# Fitting a helical minibinder to a Bacteroidota ester cyclase

The target is an ester cyclase from Bacteroidota, and the sequence used here may be a single domain of the protein. Its site consists of a short helical stretch and neighbouring loops, rich in methionine, proline and glycine, with a few acidic side chains.

Target sequence: MKKPLLYLLPLASILWSCGGHDPEHDKMMAEHRTMLAADSARHAGMEQMKQAAQRFYDMWMAGKTDGMEEIVGEKFMSHNPIPGITSTGIQQLKDMIALSSSTFTENKVEDMNMTADGDRVIAHYRWKAVNTGSMGEGMPATNKPIDVYSVDILRFENGKVVEHWGYLEEMKMMQQLGMMPGEDPAAKH

The starting binder, a helical protein of 86 residues: SRAKALKENYGKYKFFFKMFKSKYKSRHGGYISSAVEERYEELKRQLDRYFDQQLEAAADGDEEAEEEAREKMQEVFEEVKALLSQ

All structures and effects on binding described here are computed predictions, and none has been measured.

At the start, helix 1 supplies most of the binder's contacts. Its F15 and F16 lie against target methionines, while N9 and K12 hydrogen bond to the backbone of target G182 and G178, respectively. Binder K12, Y13 and F16, with F77 from helix 3, gather around target P181. Salt bridges join binder R2 to target D184 and binder K23 to target E170.

Each design applies one or two swaps to the parent, the best binder so far, and replaces it only if predicted to bind better.

## The middle of helix 1

Swap in G11->K and the binder is predicted to bind much like the parent. Binder G11 only grazes target E137 and M139, and the lysine likewise just brushes target G138, while binder F15 loses its contact with target M135. The added positive charge forms no salt bridge here, and the parent stays.

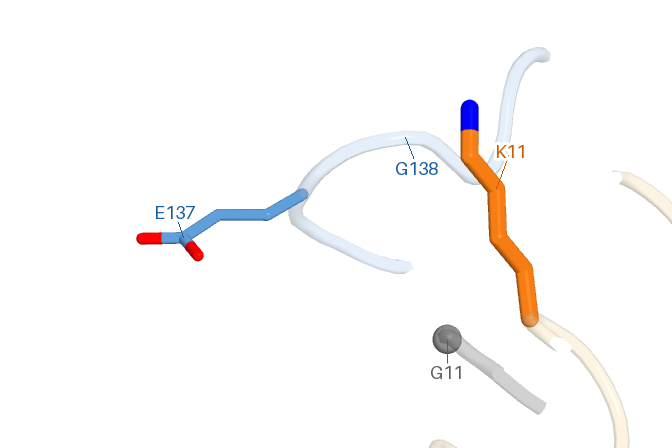
G11->K near target E137 and G138, with the old side chain in gray, the new one in orange and target residues in blue. Throughout, dashed lines are the polar contacts of just the one model drawn; the text follows the consensus of the predictions, so the two can differ.

The binder bearing G11->K + F16->M is predicted to stick to the target better than the parent. K11 remains at the margin, and M16 meets the same target residues as the phenylalanine: M171, M174, M180 and P181. Elsewhere, binder A5, F15 and M19 gain contacts with target P185, M179 and M174, respectively.

Since G11->K alone changes little, the gain probably comes from F16->M, although that swap is never tried by itself. A flexible methionine may let the surrounding side chains settle more closely than a rigid ring does. Both swaps are carried forward.

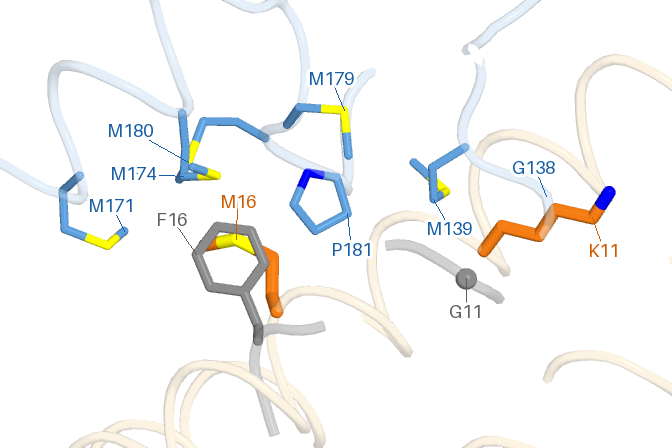
G11->K + F16->M with target G138, M139, M171, M174, M179, M180 and P181.

Per the model, K12->R probably impairs recognition of the target. Arginine keeps the lysine's hydrogen bond to target G178 and its contacts with M179 and P181, and also reaches M139. Binder K11 even gains a salt bridge to target E137. However, binder F15, M19 and S22 lose their respective contacts with target M179, M174 and P83. The broader arginine tip may disturb neighbouring packing by more than the additions repay, and K12 stays.

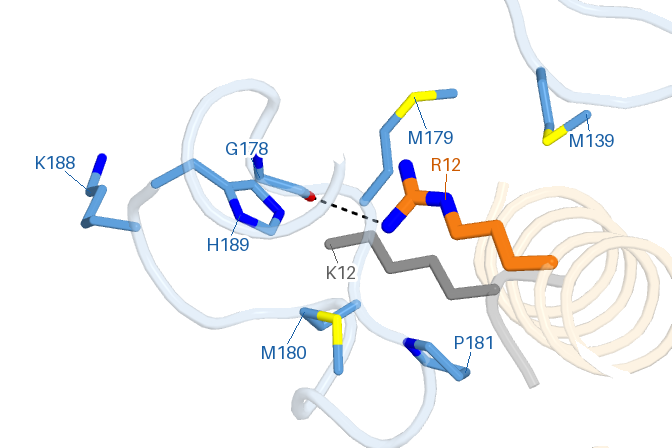
K12->R among target M139, G178, M179, P181 and K188.

## Facing the target's C-terminal loop

Swap in R70->K and the result is a weaker predicted binder. From helix 3, R70 hydrogen bonds to the backbone of target G182, whereas the lysine makes no lasting contact. The salt bridge from binder R2 to target D184 also goes, as does the contact of binder A5 with target P185. Lysine preserves the charge but may lack the necessary reach, and the parent keeps R70.

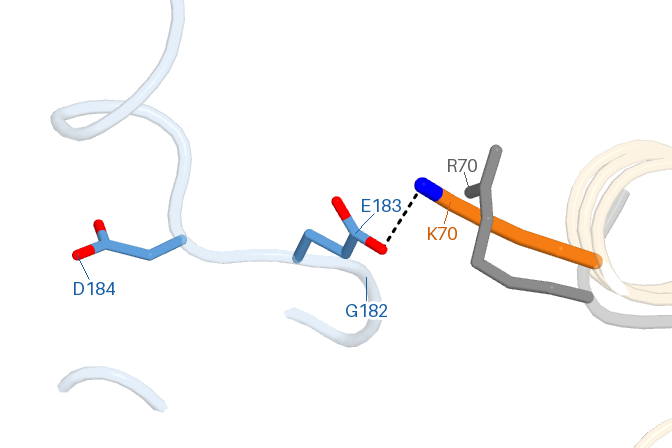
R70->K beside target G182, E183 and D184.

The binder bearing L6->I is expected to hold the target about as well as the parent. Leucine only skims target P185, and with isoleucine both that touch and the one from binder A5 disappear. These outlying contacts seem to matter little. The swap is not kept.

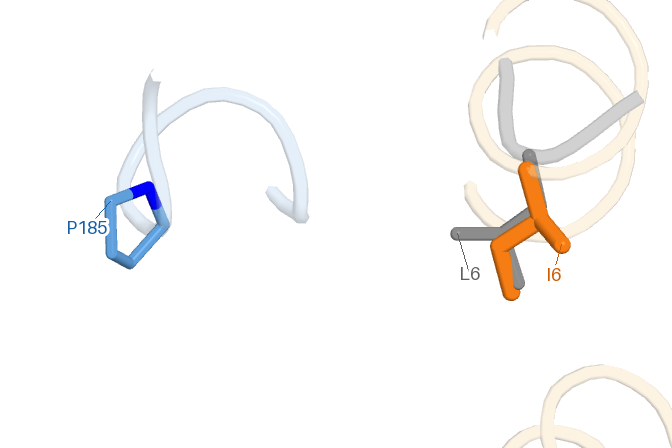
L6->I near target P185.

Per the model, K12->L severely impairs recognition of the target. The parent's lysine lies along target M179 and P181 and hydrogen bonds to G178, though it also sits near the like charge of target K188. Leucine removes that possible repulsion, yet the binder can no longer be placed reliably. Lysine's slender chain and hydrogen-bonding tip appear to be worth the awkward neighbour, so it stays.

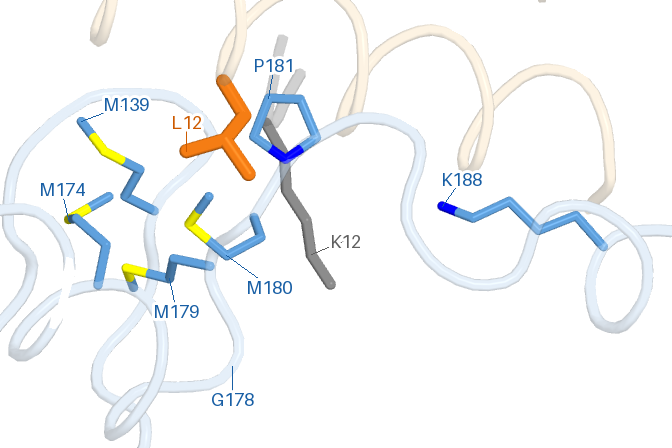
K12->L with target M139, M174, G178, M179, P181 and K188.

Swap in K12->F and the binder ends up far weaker in the prediction. Again no dependable arrangement emerges, so there are no new contacts to inspect. Phenylalanine offers ample nonpolar surface, but its side chain cannot donate a hydrogen bond to target G178. With the arginine and leucine results, this suggests that position 12 needs both a donor and a slim shape. The parent is unchanged.

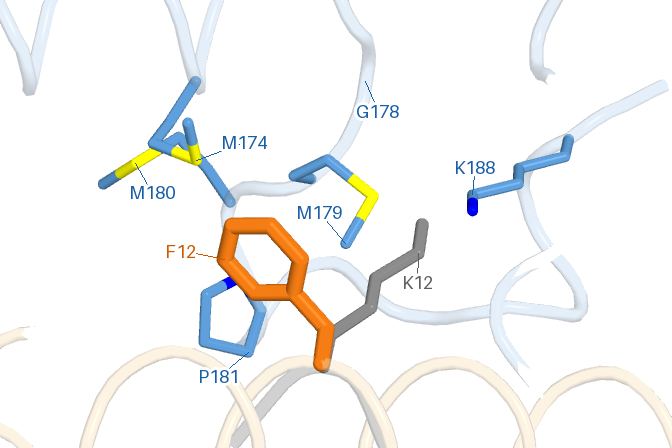
K12->F laid onto the parent's pose, near target M174, G178, M179, P181 and K188.

The binder bearing Y13->E is predicted to stick far worse than the parent. Tyrosine rests against target P181, while the glutamate design finds no convincing position on the target. Aromatic rings often pair well with proline, and a carboxylate would probably give up that fit while being costly to bury. Y13 is retained.

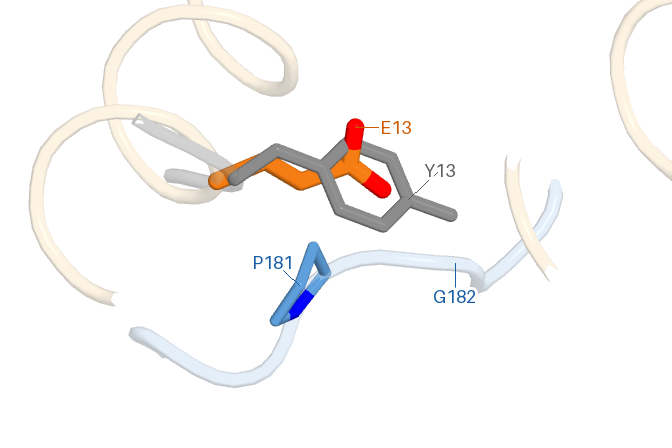
Y13->E laid onto the parent's pose, beside target P181 and G182.

## The far end of helix 1 and the supporting helices

Per the model, S26->Q probably enhances recognition of the target. Serine hydrogen bonds to the backbone of target H79, whereas glutamine bonds to the backbone of P81 and also leans against N80. The longer side chain seems to suit this loop by adding contact surface while keeping a polar link.

Elsewhere, binder K18 gains a salt bridge to target E137, and binder R2, A5 and R70 lose their contacts with target D184, P185 and G182. The R70 hydrogen bond is therefore apparently dispensable in this setting. This design becomes the parent.

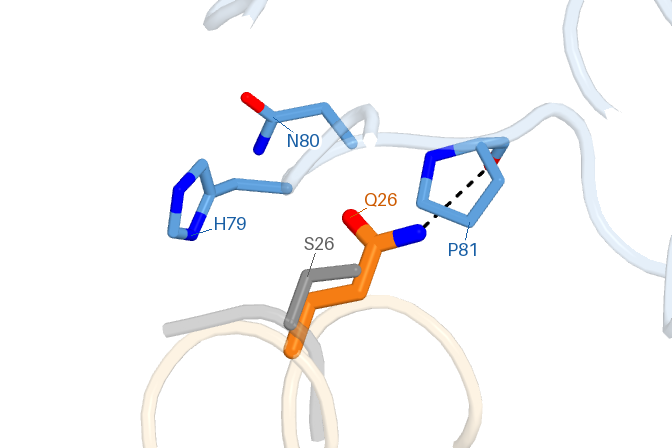
S26->Q against target H79, N80 and P81.

Swap in F77->I and predicted binding falls sharply. The phenylalanine reaches from helix 3 to target P181, but isoleucine makes no sustained contact, and the binder adopts a different pose. The ring probably helps set the binder's orientation by completing the cluster around that proline. F77 stays.

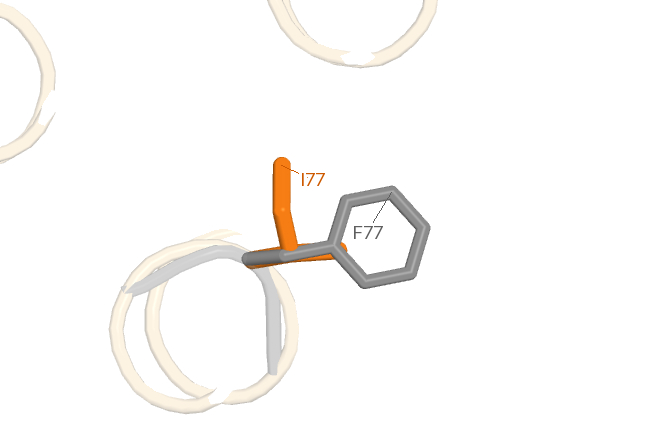
F77->I with the parent laid onto the new pose and no target residue close enough to draw.

The binder bearing Q54->M + A59->E is modelled to stick about as well as the parent. Both positions are in helix 2, and neither engages the target before or after. Binder F20 and F77 gain contacts with target M171 and M180, while binder N9, K12 and K18 give up contacts with target G182, P181 and E137. These indirect changes may offset one another, and neither swap is kept.

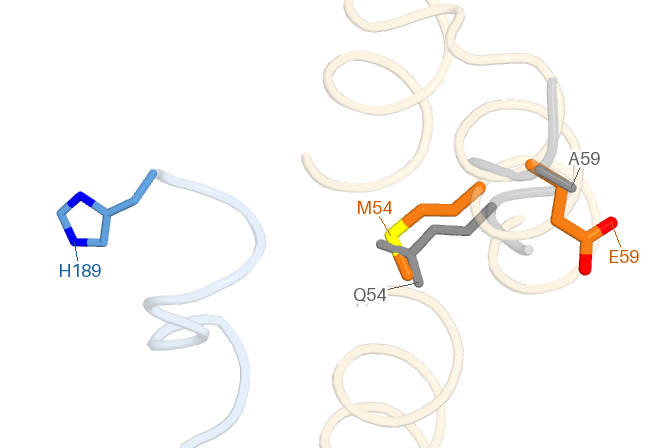
Q54->M + A59->E with target H189.

## The methionine patch and its flanking loops

Per the model, M19->F probably improves recognition of the target. In helix 1, methionine touches target M174, and phenylalanine keeps that contact while extending to E170. Binder F15, F20 and F77 also gain contacts with target E137, M171 and M180, respectively. A broad ring seems to cover this part of the target helix more fully, and the swap is carried forward. The reverse exchange is part of the earlier gain at position 16, so the choice between methionine and phenylalanine appears to depend on the local space.

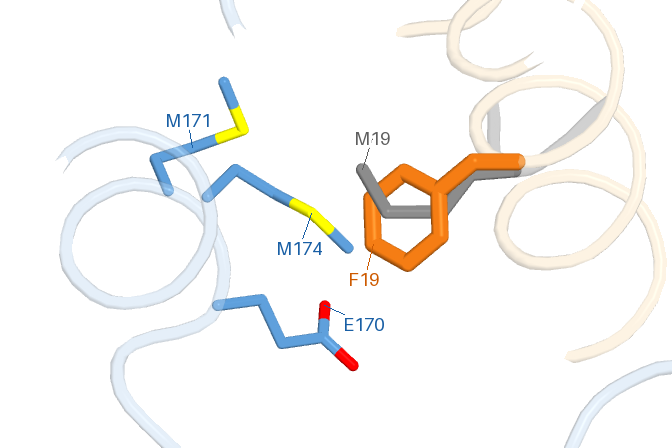
M19->F against target E170, M171 and M174.

Swap in F15->I + F20->V and the binder is predicted to end up much weaker. F15 spreads across target M135, E137, M139, M174 and M179, of which isoleucine keeps only M139. F20 rests on target M171, which valine scarcely reaches. The pose shifts: binder L6 and N9 now meet target P185, while binder K18 and S22 leave target E137 and P83.

Smaller, branched side chains probably leave the patch poorly filled, though this design cannot divide the loss between the swaps. Both are dropped.

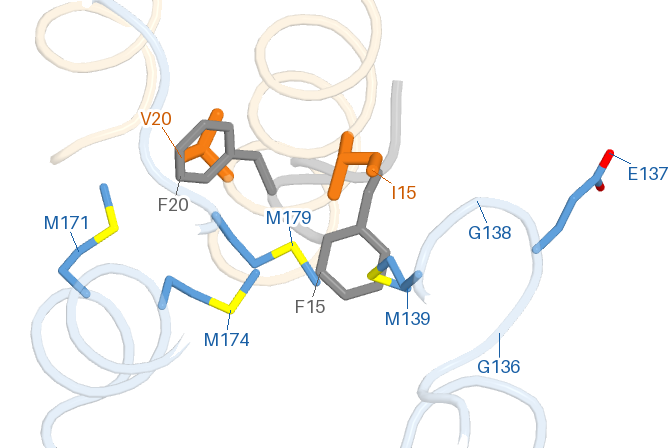
F15->I + F20->V with target E137, M139, M171, M174 and M179.

The binder bearing A58->N is predicted to hold the target far worse than the parent. Neither side chain at this helix 2 position has a stable target contact. Binder F15 and K18 lose their packing against target E137, and binder R2 regains its salt bridge to target D184, which hardly explains so large a drop. Asparagine is less suited to helices than alanine, so an effect on the binder's own fold is possible. A58 stays.

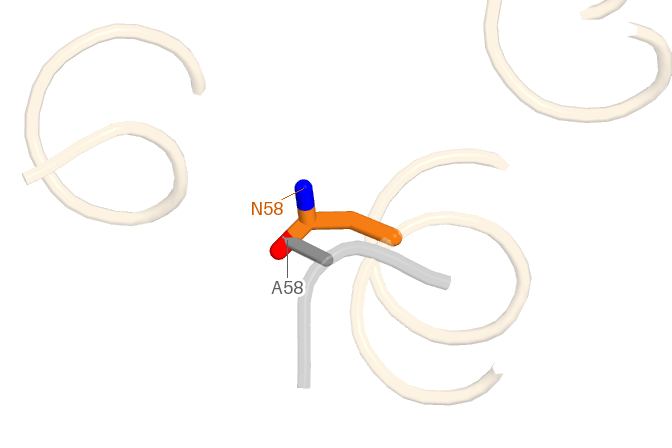
A58->N, with no target residue near enough to draw.

Per the model, Q26->F greatly impairs recognition of the target. The ring lies against target H79, N80 and P81, but the glutamine's hydrogen bond to P81 is gone. Binder F15 and K18 also lose contact with target E137, including the K18 salt bridge. Serine and glutamine both hydrogen bond to this loop, which suggests that wider nonpolar contact cannot replace a partner for its backbone. The parent keeps Q26.

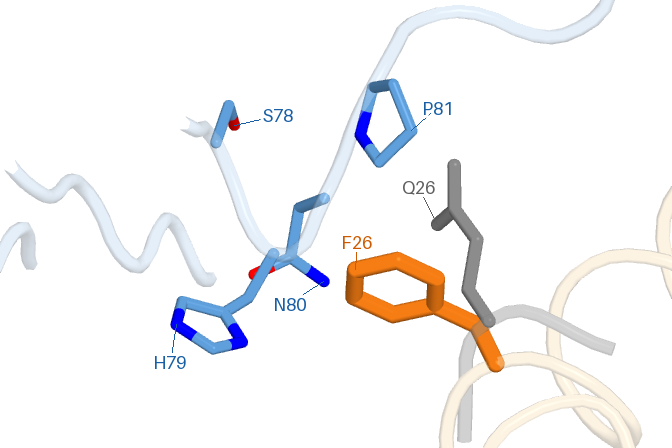
Q26->F beside target S78, H79, N80 and P81.

Swap in N9->H and the computed binding stays close to the parent's. Asparagine hydrogen bonds to the backbone of target G182, while histidine bonds to that of P181 and rests against the proline. Binder Q74 picks up a bond to target G182, and binder F15 and K18 lose packing against target E137. One set of backbone bonds seems able to stand in for another, and the swap is not adopted.

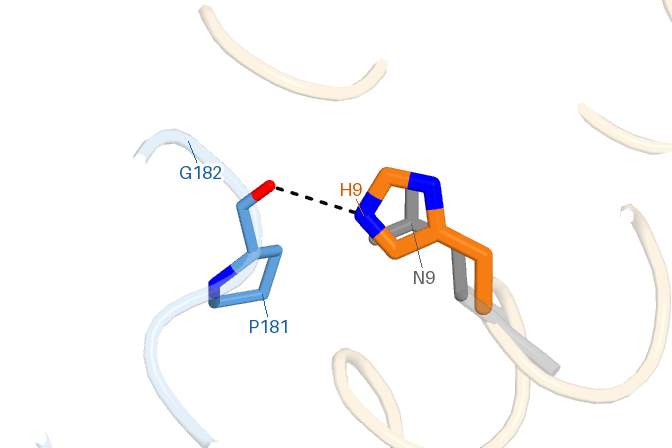
N9->H next to target P181 and G182.

The binder bearing F15->Q + M16->L is expected to stick far worse than the parent. In the parent, F15 spans the methionine patch and M16 now lies against target M174 and M179. After the swaps, no trustworthy complex is predicted. Putting a polar amide among methionines is a plausible cause, but the branched leucine may also fit poorly, and neither is tried alone. Both swaps are discarded.

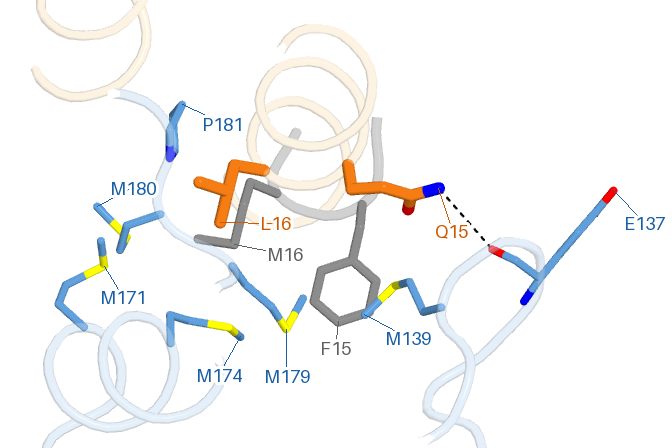
F15->Q + M16->L with target E137, M139, M171, M174, M179 and P181.

Per the model, F15->A strongly impairs recognition of the target. Alanine touches target G138 and M139 but loses the ring's contacts with M135, E137, M174 and M179, and binder K18 no longer lies against target E137. This single swap isolates position 15, and supports the idea that a large nonpolar side chain is needed to bridge methionines from separate stretches of the target. F15 stays.

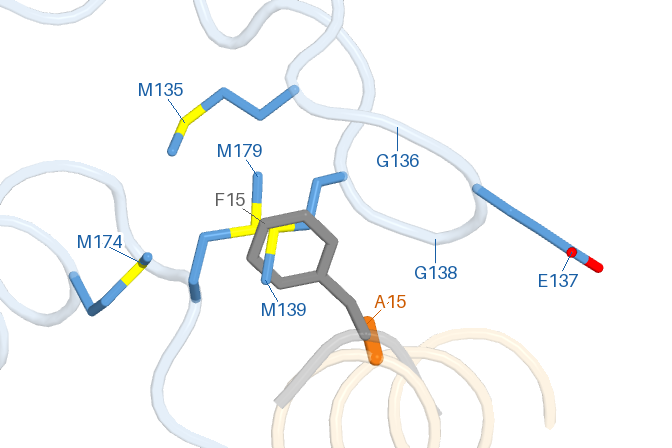
F15->A among target M135, E137, G138, M139, M174 and M179.

## The whole interface

The best design carries G11->K + F16->M + M19->F + S26->Q. It is predicted to bind far better than the starting binder, and its interface is modelled with confidence.

Final sequence: SRAKALKENYKKYKFMFKFFKSKYKQRHGGYISSAVEERYEELKRQLDRYFDQQLEAAADGDEEAEEEAREKMQEVFEEVKALLSQ

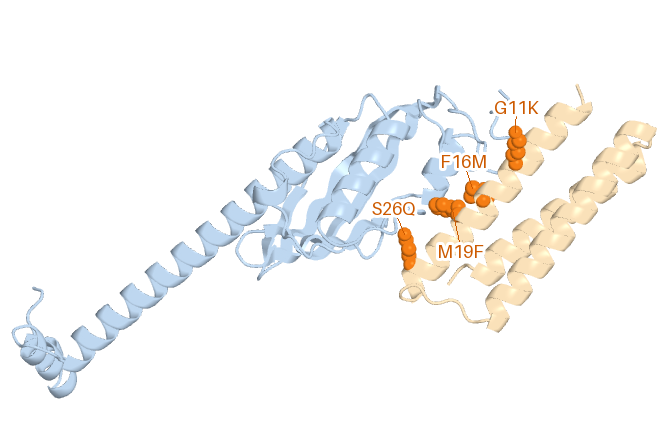
The final complex, with the target in pale blue, the binder in pale orange and side chains that differ from the start as orange spheres.

The predictions favor a binder helix that lays large nonpolar side chains across the target's methionines. On the binder, that means phenylalanine at 15 to span the patch, flexible methionine at 16, and phenylalanine at 19 over target E170 and M174. Binder F20 covers target M171, though its own contribution is not isolated. Around target P181, the predictions favor the aromatic rings of binder Y13 and F77.

At the loops, they favor side chains that hydrogen bond to the target backbone: lysine at binder position 12, glutamine at 26, and either asparagine or histidine at 9. Binder K18 and K23 pair with target E137 and E170, but neither is tested directly. The swaps tried at binder positions 6, 11, 54 and 59 make little predicted difference.

The predictions argue against shrinking the rings at binder positions 15 and 77, placing an acid at 13, or putting nonpolar side chains at 12 and 26. They also counsel care with swaps that look mild, since K12->R and R70->K preserve charge and A58->N makes no steady contact with the target, yet each weakens modelled binding.